# Antibody variants against an Anaerolineales lipoyl-binding domain-containing protein

Target sequence: MIWLNGRTHQYERVLPRGGGAASLDVSLSATIPAVVADILVNVGDQVQDGDKLILLESMKMVIPIQAPYSGTVSAINCQKGESVQAGTPLIELDET

Starting antibody Fv (VH and VL, each numbered sequentially): VH: QVQLLESGAELARPGASVKLSCKASGYNLTHSSMQWVRQRPGQGLEWIGAINPRNGETRYSQKFKGKATLTADTSSSTASMQLSSLASEDSAVYYCARYGRGLEYWGQGTSVTVSS VL: DIQMTQSPSSLSASLGGKVTITCKANQDINKQLAWYQHKPGKGPRLLIYYNNKLLSGISSRFSGSGSGRDYSFSISNLEPEDAATYYCLQLYSETATFGGGTKLEIK

Predicted structure:
Amino acid sequence: MIWLNGRTHQYERVLPRGGGAASLDVSLSATIPAVVADILVNVGDQVQDGDKLILLESMKMVIPIQAPYSGTVSAINCQKGESVQAGTPLIELDET
Amino acid sequence: QVQLLESGAELARPGASVKLSCKASGYNLTHSSMQWVRQRPGQGLEWIGAINPRNGETRYSQKFKGKATLTADTSSSTASMQLSSLASEDSAVYYCARYGRGLEYWGQGTSVTVSS
Amino acid sequence: DIQMTQSPSSLSASLGGKVTITCKANQDINKQLAWYQHKPGKGPRLLIYYNNKLLSGISSRFSGSGSGRDYSFSISNLEPEDAATYYCLQLYSETATFGGGTKLEIK
């Protein structure tokens, strides 16, 4: 972290999590531009809170998308190798 | 199943405040934002704001800043909206809606009438 | 707040026909747009999310398309129950915005 002009909170303001009122609900969406590196589940799978569902790659870093609660995978809205933008919904989960 | 039950109709005088509630069942309130929408008679839908019940973070339409205040109480599974300094133009049906694939689940609506 | 311009404000169409409604944002909203049906006495009903994703249980007669600032919604093979008011909703910015609505009458 670089302390710019005595202020660290400036980076927090410049690093948006993606647009929209849905920014309050970003757990199943891409948070930054990335490539889908892997999809670890199939439609119909039962998953638990914290399970990794999709791996994203950005700047050679792997970023997991994890289940925010237990549920059933109802749709997968991306494909391995696809470039996605911030805010892109990647997977749908029906809560159990 | 997800259900949102809104509080009953309100009749208020100009300048008063009212607090509308939205009780969630069938899911954990902290798992998604609760958002609020109104419709004035003969008008379209207007988005008011949203709250993250987990941490209390809010967003408000510019029009409703200072008019609406959103809160959530996770122990009672209830989101609330307070409307202040009521005027006749605040007479409307007010909806709560749970975010999912969009505003997917909606309450039945609460009528607010501000008497002139 | 992002402005959404929805057109037309009303239209009338025949059973079995097709209608198209448009929404234009005043900035790029990256397909983060949903379409709703609203009938008197009922809460709004989500039909389409993220531009063109049909919600489970919604008829495939409904469709959405678009990108950038320009988005369209269509209903094919119109049925009597399609009479309603339709709204777009952008969910891209920190605040959401509905379009002005389109009242559809079936003649």

All structures and binding effects described here were predicted by computation, not measured.

## Round 1: VH R98→L and VH Y99→S

In CDR-H3, VH R98 formed a salt bridge with target E95, and VH Y99 lay against target A22 and D25. In simulations, the variant was predicted to bind far less favorably than the parent sequence and was discarded. It could not be placed reliably on the target. Losing the charge pair, the aromatic surface or both was probably responsible.

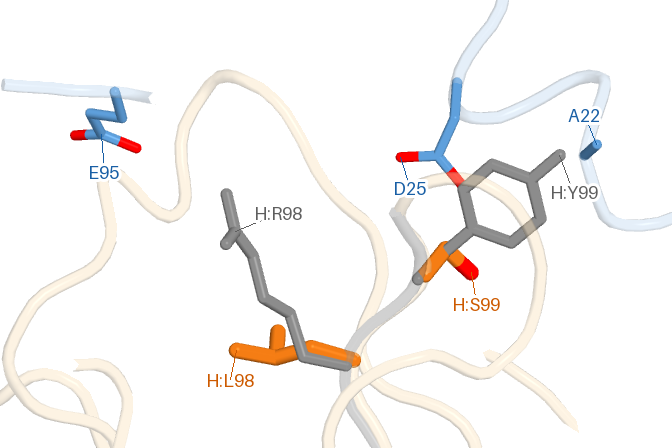
VH R98→L and Y99→S overlaid on the parent pose near target A22, D25 and E95, with old side chains gray, new ones orange and target residues blue. Here and below, any dashes link polar atoms that lie close in one sampled model; the text goes by what most predictions agree on, which may be fewer bonds.

## Round 2: VH I51→D and VL Y92→S

VH I51 (CDR-H2) grazed target L24, and VL Y92 (CDR-L3) grazed target G19 and G20. The predicted interaction was essentially unaffected, and neither change was kept. The aspartate remained marginal to L24 and the serine made no lasting contact, suggesting that neither original side chain contributed much here.

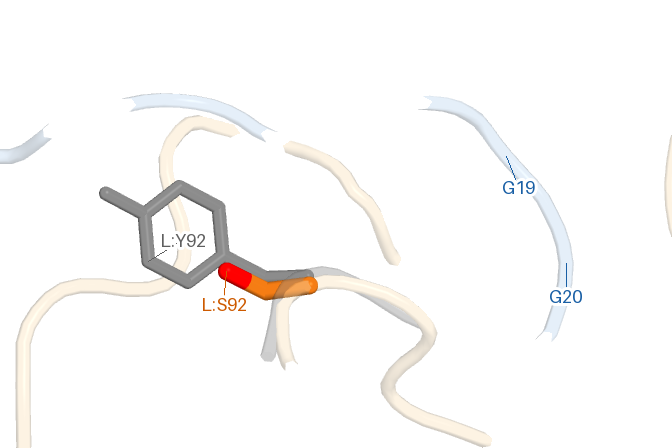
VL Y92→S with target G19 and G20.

## Round 3: VL S93→G

The backbone of VL S93, in CDR-L3, was hydrogen-bonded to that of target G20 and A21. The variant was predicted to be affinity-enhancing and became the parent sequence. The glycine only brushed A21, and VL Y50 lost its contact with target T88, so the contacts did not explain the gain. Glycine may have allowed a less strained loop conformation.

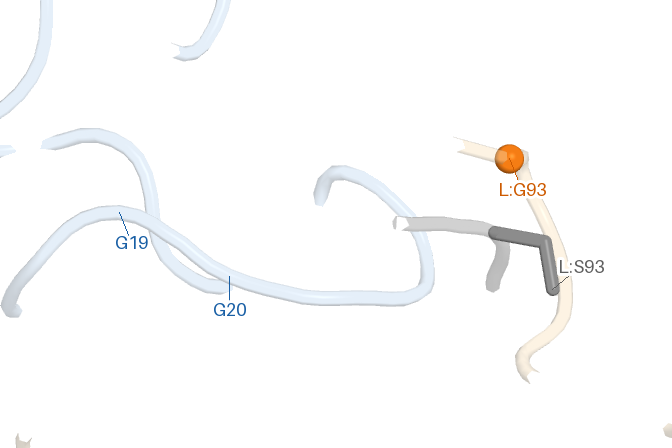
VL S93→G with target G19 and G20.

## Round 4: VH S33→E and VH N52→H

VH S33 (CDR-H1) rested on target L24 and hydrogen-bonded to target D25, partly through the backbone. VH N52 (CDR-H2) also contacted L24. The variant was expected to bind much more weakly than the parent sequence and was dropped. No dependable binding mode emerged. Glutamate may have been repelled by D25, and either larger residue could have crowded L24, but their effects were not separated.

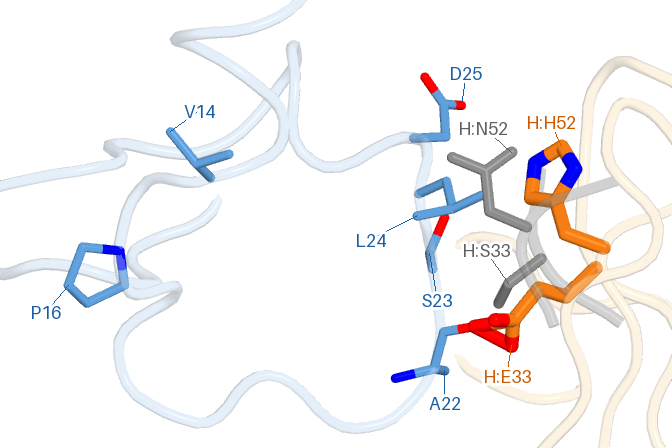
VH S33→E and N52→H with target V14, P16 and A22 through D25.

## Round 5: VH R54→Y

VH R54, in CDR-H2, had no persistent contact with the target. The modelled variant bound far less favorably than the parent sequence and was rejected. Its position on the target was uncertain. Direct contacts offered no explanation, although the arginine may have supported the loop's shape or the overall charge balance.

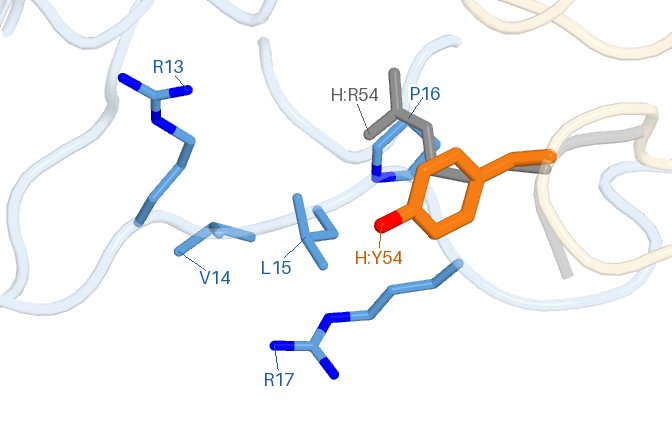
VH R54→Y with target R13 through R17.

## Round 6: VL Q32→N

VL Q32, in CDR-L1, only skimmed the target loop at A86, G87 and T88. The computed interaction benefited, and the change was carried forward. The asparagine settled against G87 and hydrogen-bonded to its backbone. VL N30 exchanged a hydrogen bond to target Q85 for one to the A86 backbone, while VL K53 lost contact with target N77. The shorter amide probably fitted better against the backbone left exposed at the glycine.

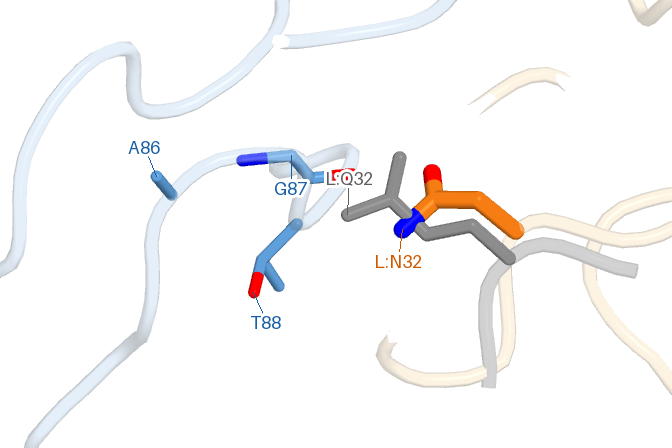
VL Q32→N with target A86, G87 and T88.

## Round 7: VH H31→Y and VH A50→K

VH H31 (CDR-H1) lay against target Y69 and E95 and hydrogen-bonded to E95. VH A50 (CDR-H2) lightly touched target A22 and L24. The variant was predicted to be strongly affinity-lowering and was set aside. It yielded no trustworthy complex. Tyrosine may have disrupted the histidine's hydrogen bond, or the long, charged lysine may have fitted poorly beside nonpolar residues.

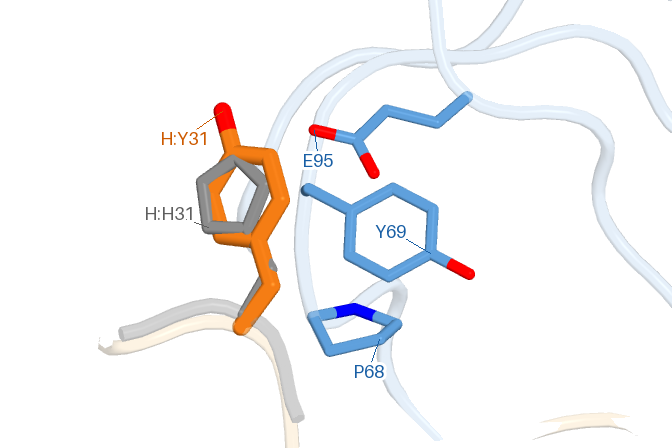
VH H31→Y overlaid on the parent pose near target P68, Y69 and E95.

## Round 8: VL L91→N

VL L91, in CDR-L3, made slight contact with target A21 and A22. Binding was expected to be on par with the parent sequence, which was retained. The asparagine formed a backbone-to-backbone hydrogen bond with target G20. That bond may have added little because backbone groups would otherwise bond to water.

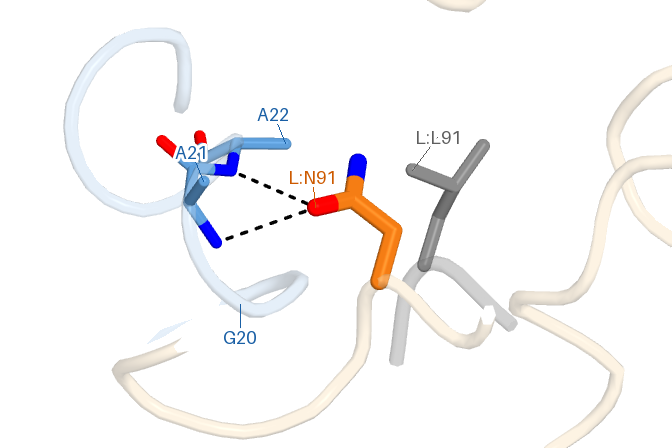
VL L91→N with target G20, A21 and A22.

## Round 9: VL Y92→K

VL Y92 now brushed target G19, G20, A21 and A86. In simulations, the variant was predicted to bind less favorably than the parent sequence and was not pursued. The lysine only grazed A86, and VL N32 no longer rested on target G87. Since serine had been tolerated in round 2, an unpaired charge or the disturbance of N32 seemed a likelier cause than loss of the ring.

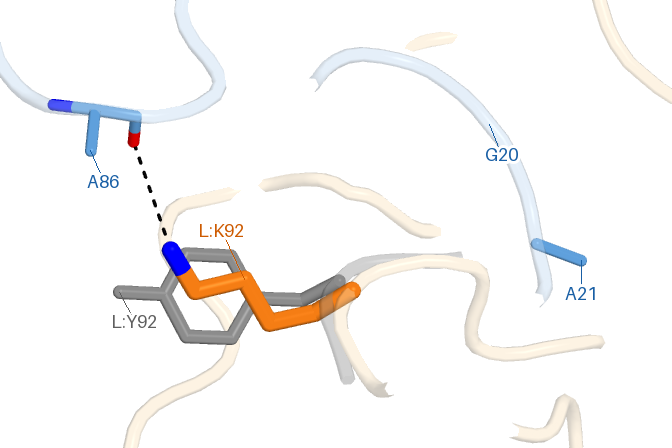
VL Y92→K with target G20, A21 and A86.

## Round 10: VH G100→K and VL Y49→W

VH G100 (CDR-H3) had no stable target contact, while the framework residue VL Y49 touched and hydrogen-bonded to target E92. The predicted interaction benefited, and both changes entered the parent sequence. The lysine formed a salt bridge with target D94. The tryptophan gave up the hydrogen bond but covered target P89 as well as E92. VL Y50 also regained target T88, and VL Y92 reached target G18. Added positive charge by the acidic strand and a broader ring against proline were both plausible contributors, but neither was tested alone.

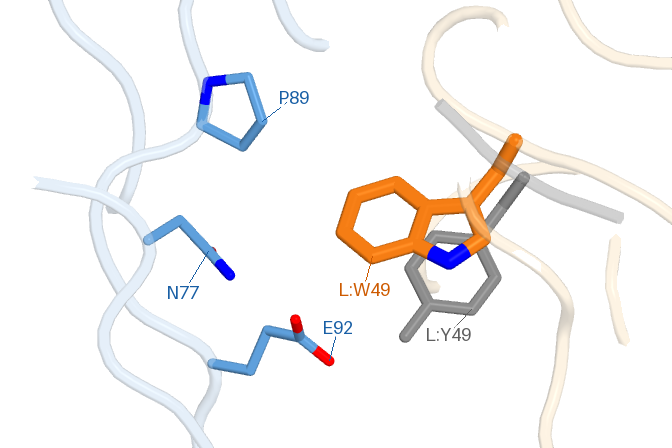
VL Y49→W with target N77, P89 and E92.

## Round 11: VH N28→T and VH E57→I

VH N28 (CDR-H1) was by now only in marginal contact with target E95, and VH E57 (CDR-H2) leaned on target L24. The variant was predicted to be affinity-preserving, and the parent sequence stood. Both replacements kept their predecessors' contacts, although VL N30 lost its hydrogen bond to the target A86 backbone. Neither position appeared to require its original side chain.

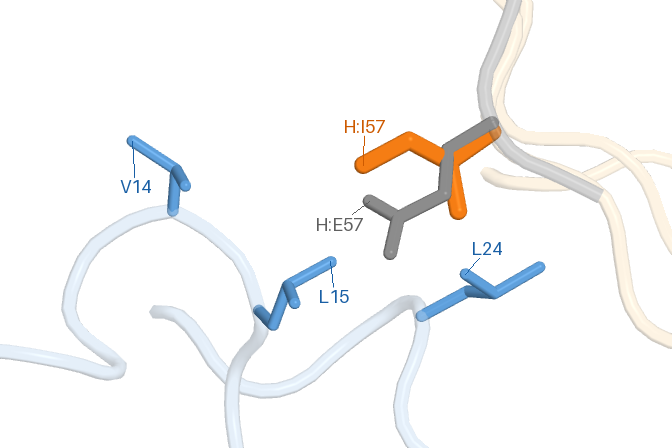
VH E57→I with target V14, L15 and L24.

## Round 12: VL Y92→F

In the current parent sequence, VL Y92 lay against target P16 and G18. The variant was expected to bind about equally well and was not adopted. The phenylalanine instead rested on target G19, with a hydrogen bond between their backbones. The tyrosine hydroxyl thus seemed dispensable beside this glycine-rich loop.

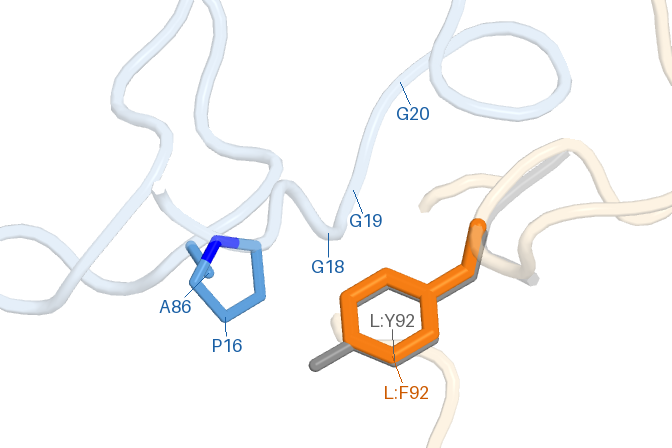
VL Y92→F with target P16, G18, G19, G20 and A86.

## Round 13: VH E104→Q

VH E104, in CDR-H3, did not consistently touch the target. The modelled variant bound about as favorably as the parent sequence, so glutamate was kept. The glutamine also stayed clear, and the removed charge was probably too distant from the acidic target strand to matter.

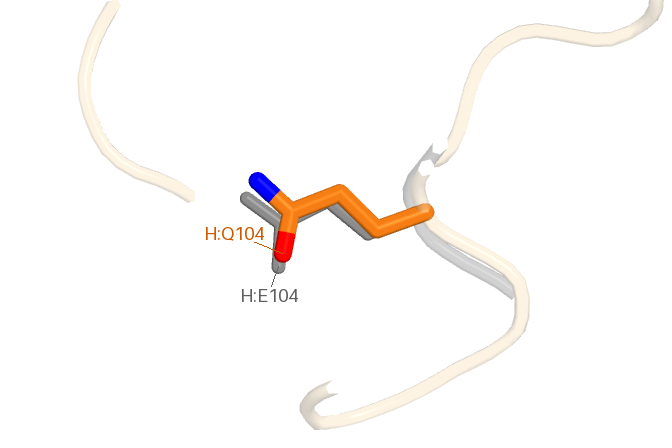
VH E104→Q, with no target residue close enough to be drawn.

## Round 14: VL I29→V

VL I29, in CDR-L1, made no sustained target contact. The computed interaction was largely unaffected, and the change was not retained. Valine likewise lay away from the target, and this small hydrophobic trim probably preserved the loop's shape.

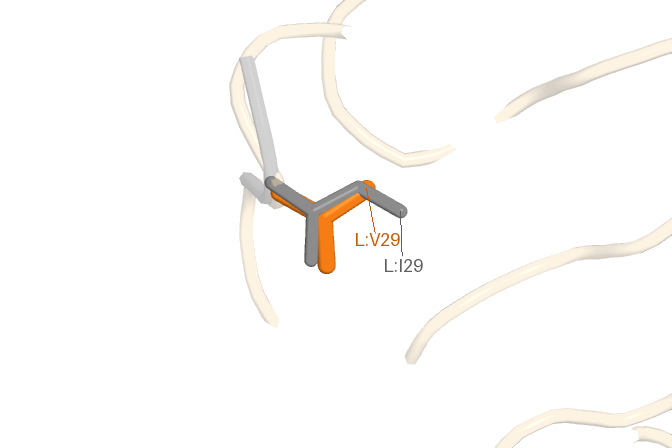
VL I29→V, with no target residue close enough to be drawn.

## Round 15: VH R59→Y and VL L91→I

VH R59 (CDR-H2) rested on target L24, and VL L91 skimmed target G19 through A22. The variant was predicted to be affinity-lowering and was discarded. The binding mode shifted, placing the tyrosine on target G20 and the isoleucine on A21 and A22. VH S33 and Q35 hydrogen-bonded to the target A21 backbone, and VH A50 also met that residue. However, S33 lost its contact with L24 and its hydrogen bonds to target D25. The new contacts apparently did not compensate, and either change could have caused the shift.

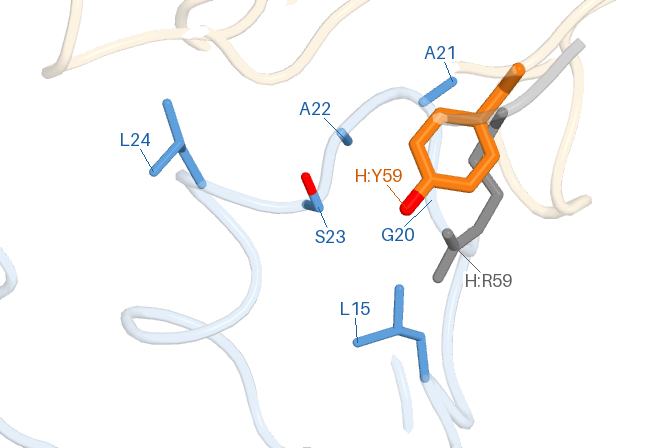
VH R59→Y with target L15 and G20 through L24.

## Round 16: VH E57→I

VH E57, which contacted target L24, was changed alone. Binding was expected to match that of the parent sequence, which remained in place. Isoleucine also lay against L24, as in round 11. The glutamate's aliphatic stem may already have supplied the useful nonpolar contact.

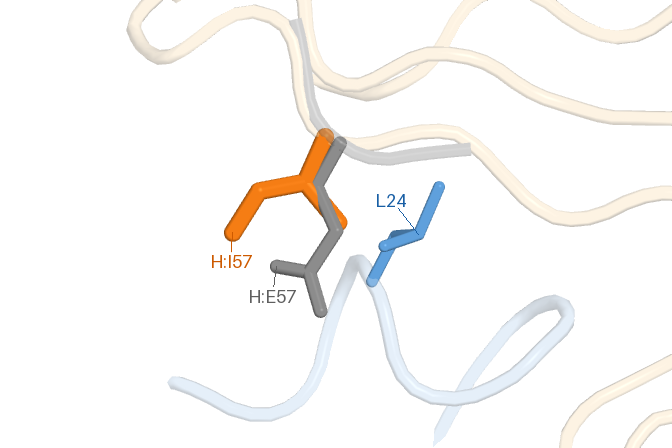
VH E57→I with target L24.

## The final design and what the predictions favored

The best design, from round 10, carried VH G100→K together with VL Q32→N, Y49→W and S93→G. It was predicted to bind far better than the starting antibody, with a confidently modelled interface.

Final sequence: VH: QVQLLESGAELARPGASVKLSCKASGYNLTHSSMQWVRQRPGQGLEWIGAINPRNGETRYSQKFKGKATLTADTSSSTASMQLSSLASEDSAVYYCARYKRGLEYWGQGTSVTVSS VL: DIQMTQSPSSLSASLGGKVTITCKANQDINKNLAWYQHKPGKGPRLLIWYNNKLLSGISSRFSGSGSGRDYSFSISNLEPEDAATYYCLQLYGETATFGGGTKLEIK

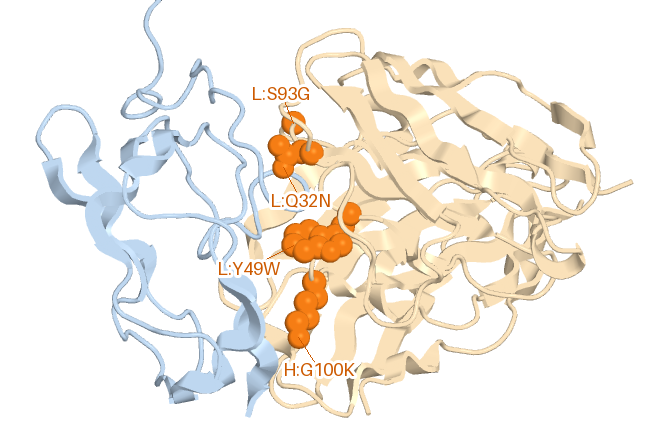
The final complex, with the target pale blue, the antibody pale orange and side chains differing from the start as orange spheres.

The predictions favored basic CDR-H3 side chains along the target's acidic C-terminal strand: VH R98 for E95, K100 for D94, and R101 for E92 and D94. VH H31 added a hydrogen bond to E95 and contact with target Y69. At target L24 and D25, they favored the small hydrogen-bonding VH S33, flanked by Y99 on D25 and R59 on L24.

The target loop from A86 to P89 suited short amides at VL 30 and 32 and aromatic rings at VL 49 and 50. Beside the target's glycine-rich loop, glycine was preferred to serine at VL 93, while VL 92 tolerated the uncharged residues tried. VH 57 accepted glutamate or isoleucine.

The models argued against lysine at VL 92 and tyrosine at VH 54, even though R54 lacked steady contact. On the evidence of paired changes only, they also disfavored stripping VH R98 and Y99, enlarging VH 31 and 50 or VH 33 and 52, and combining VH R59→Y with VL L91→I.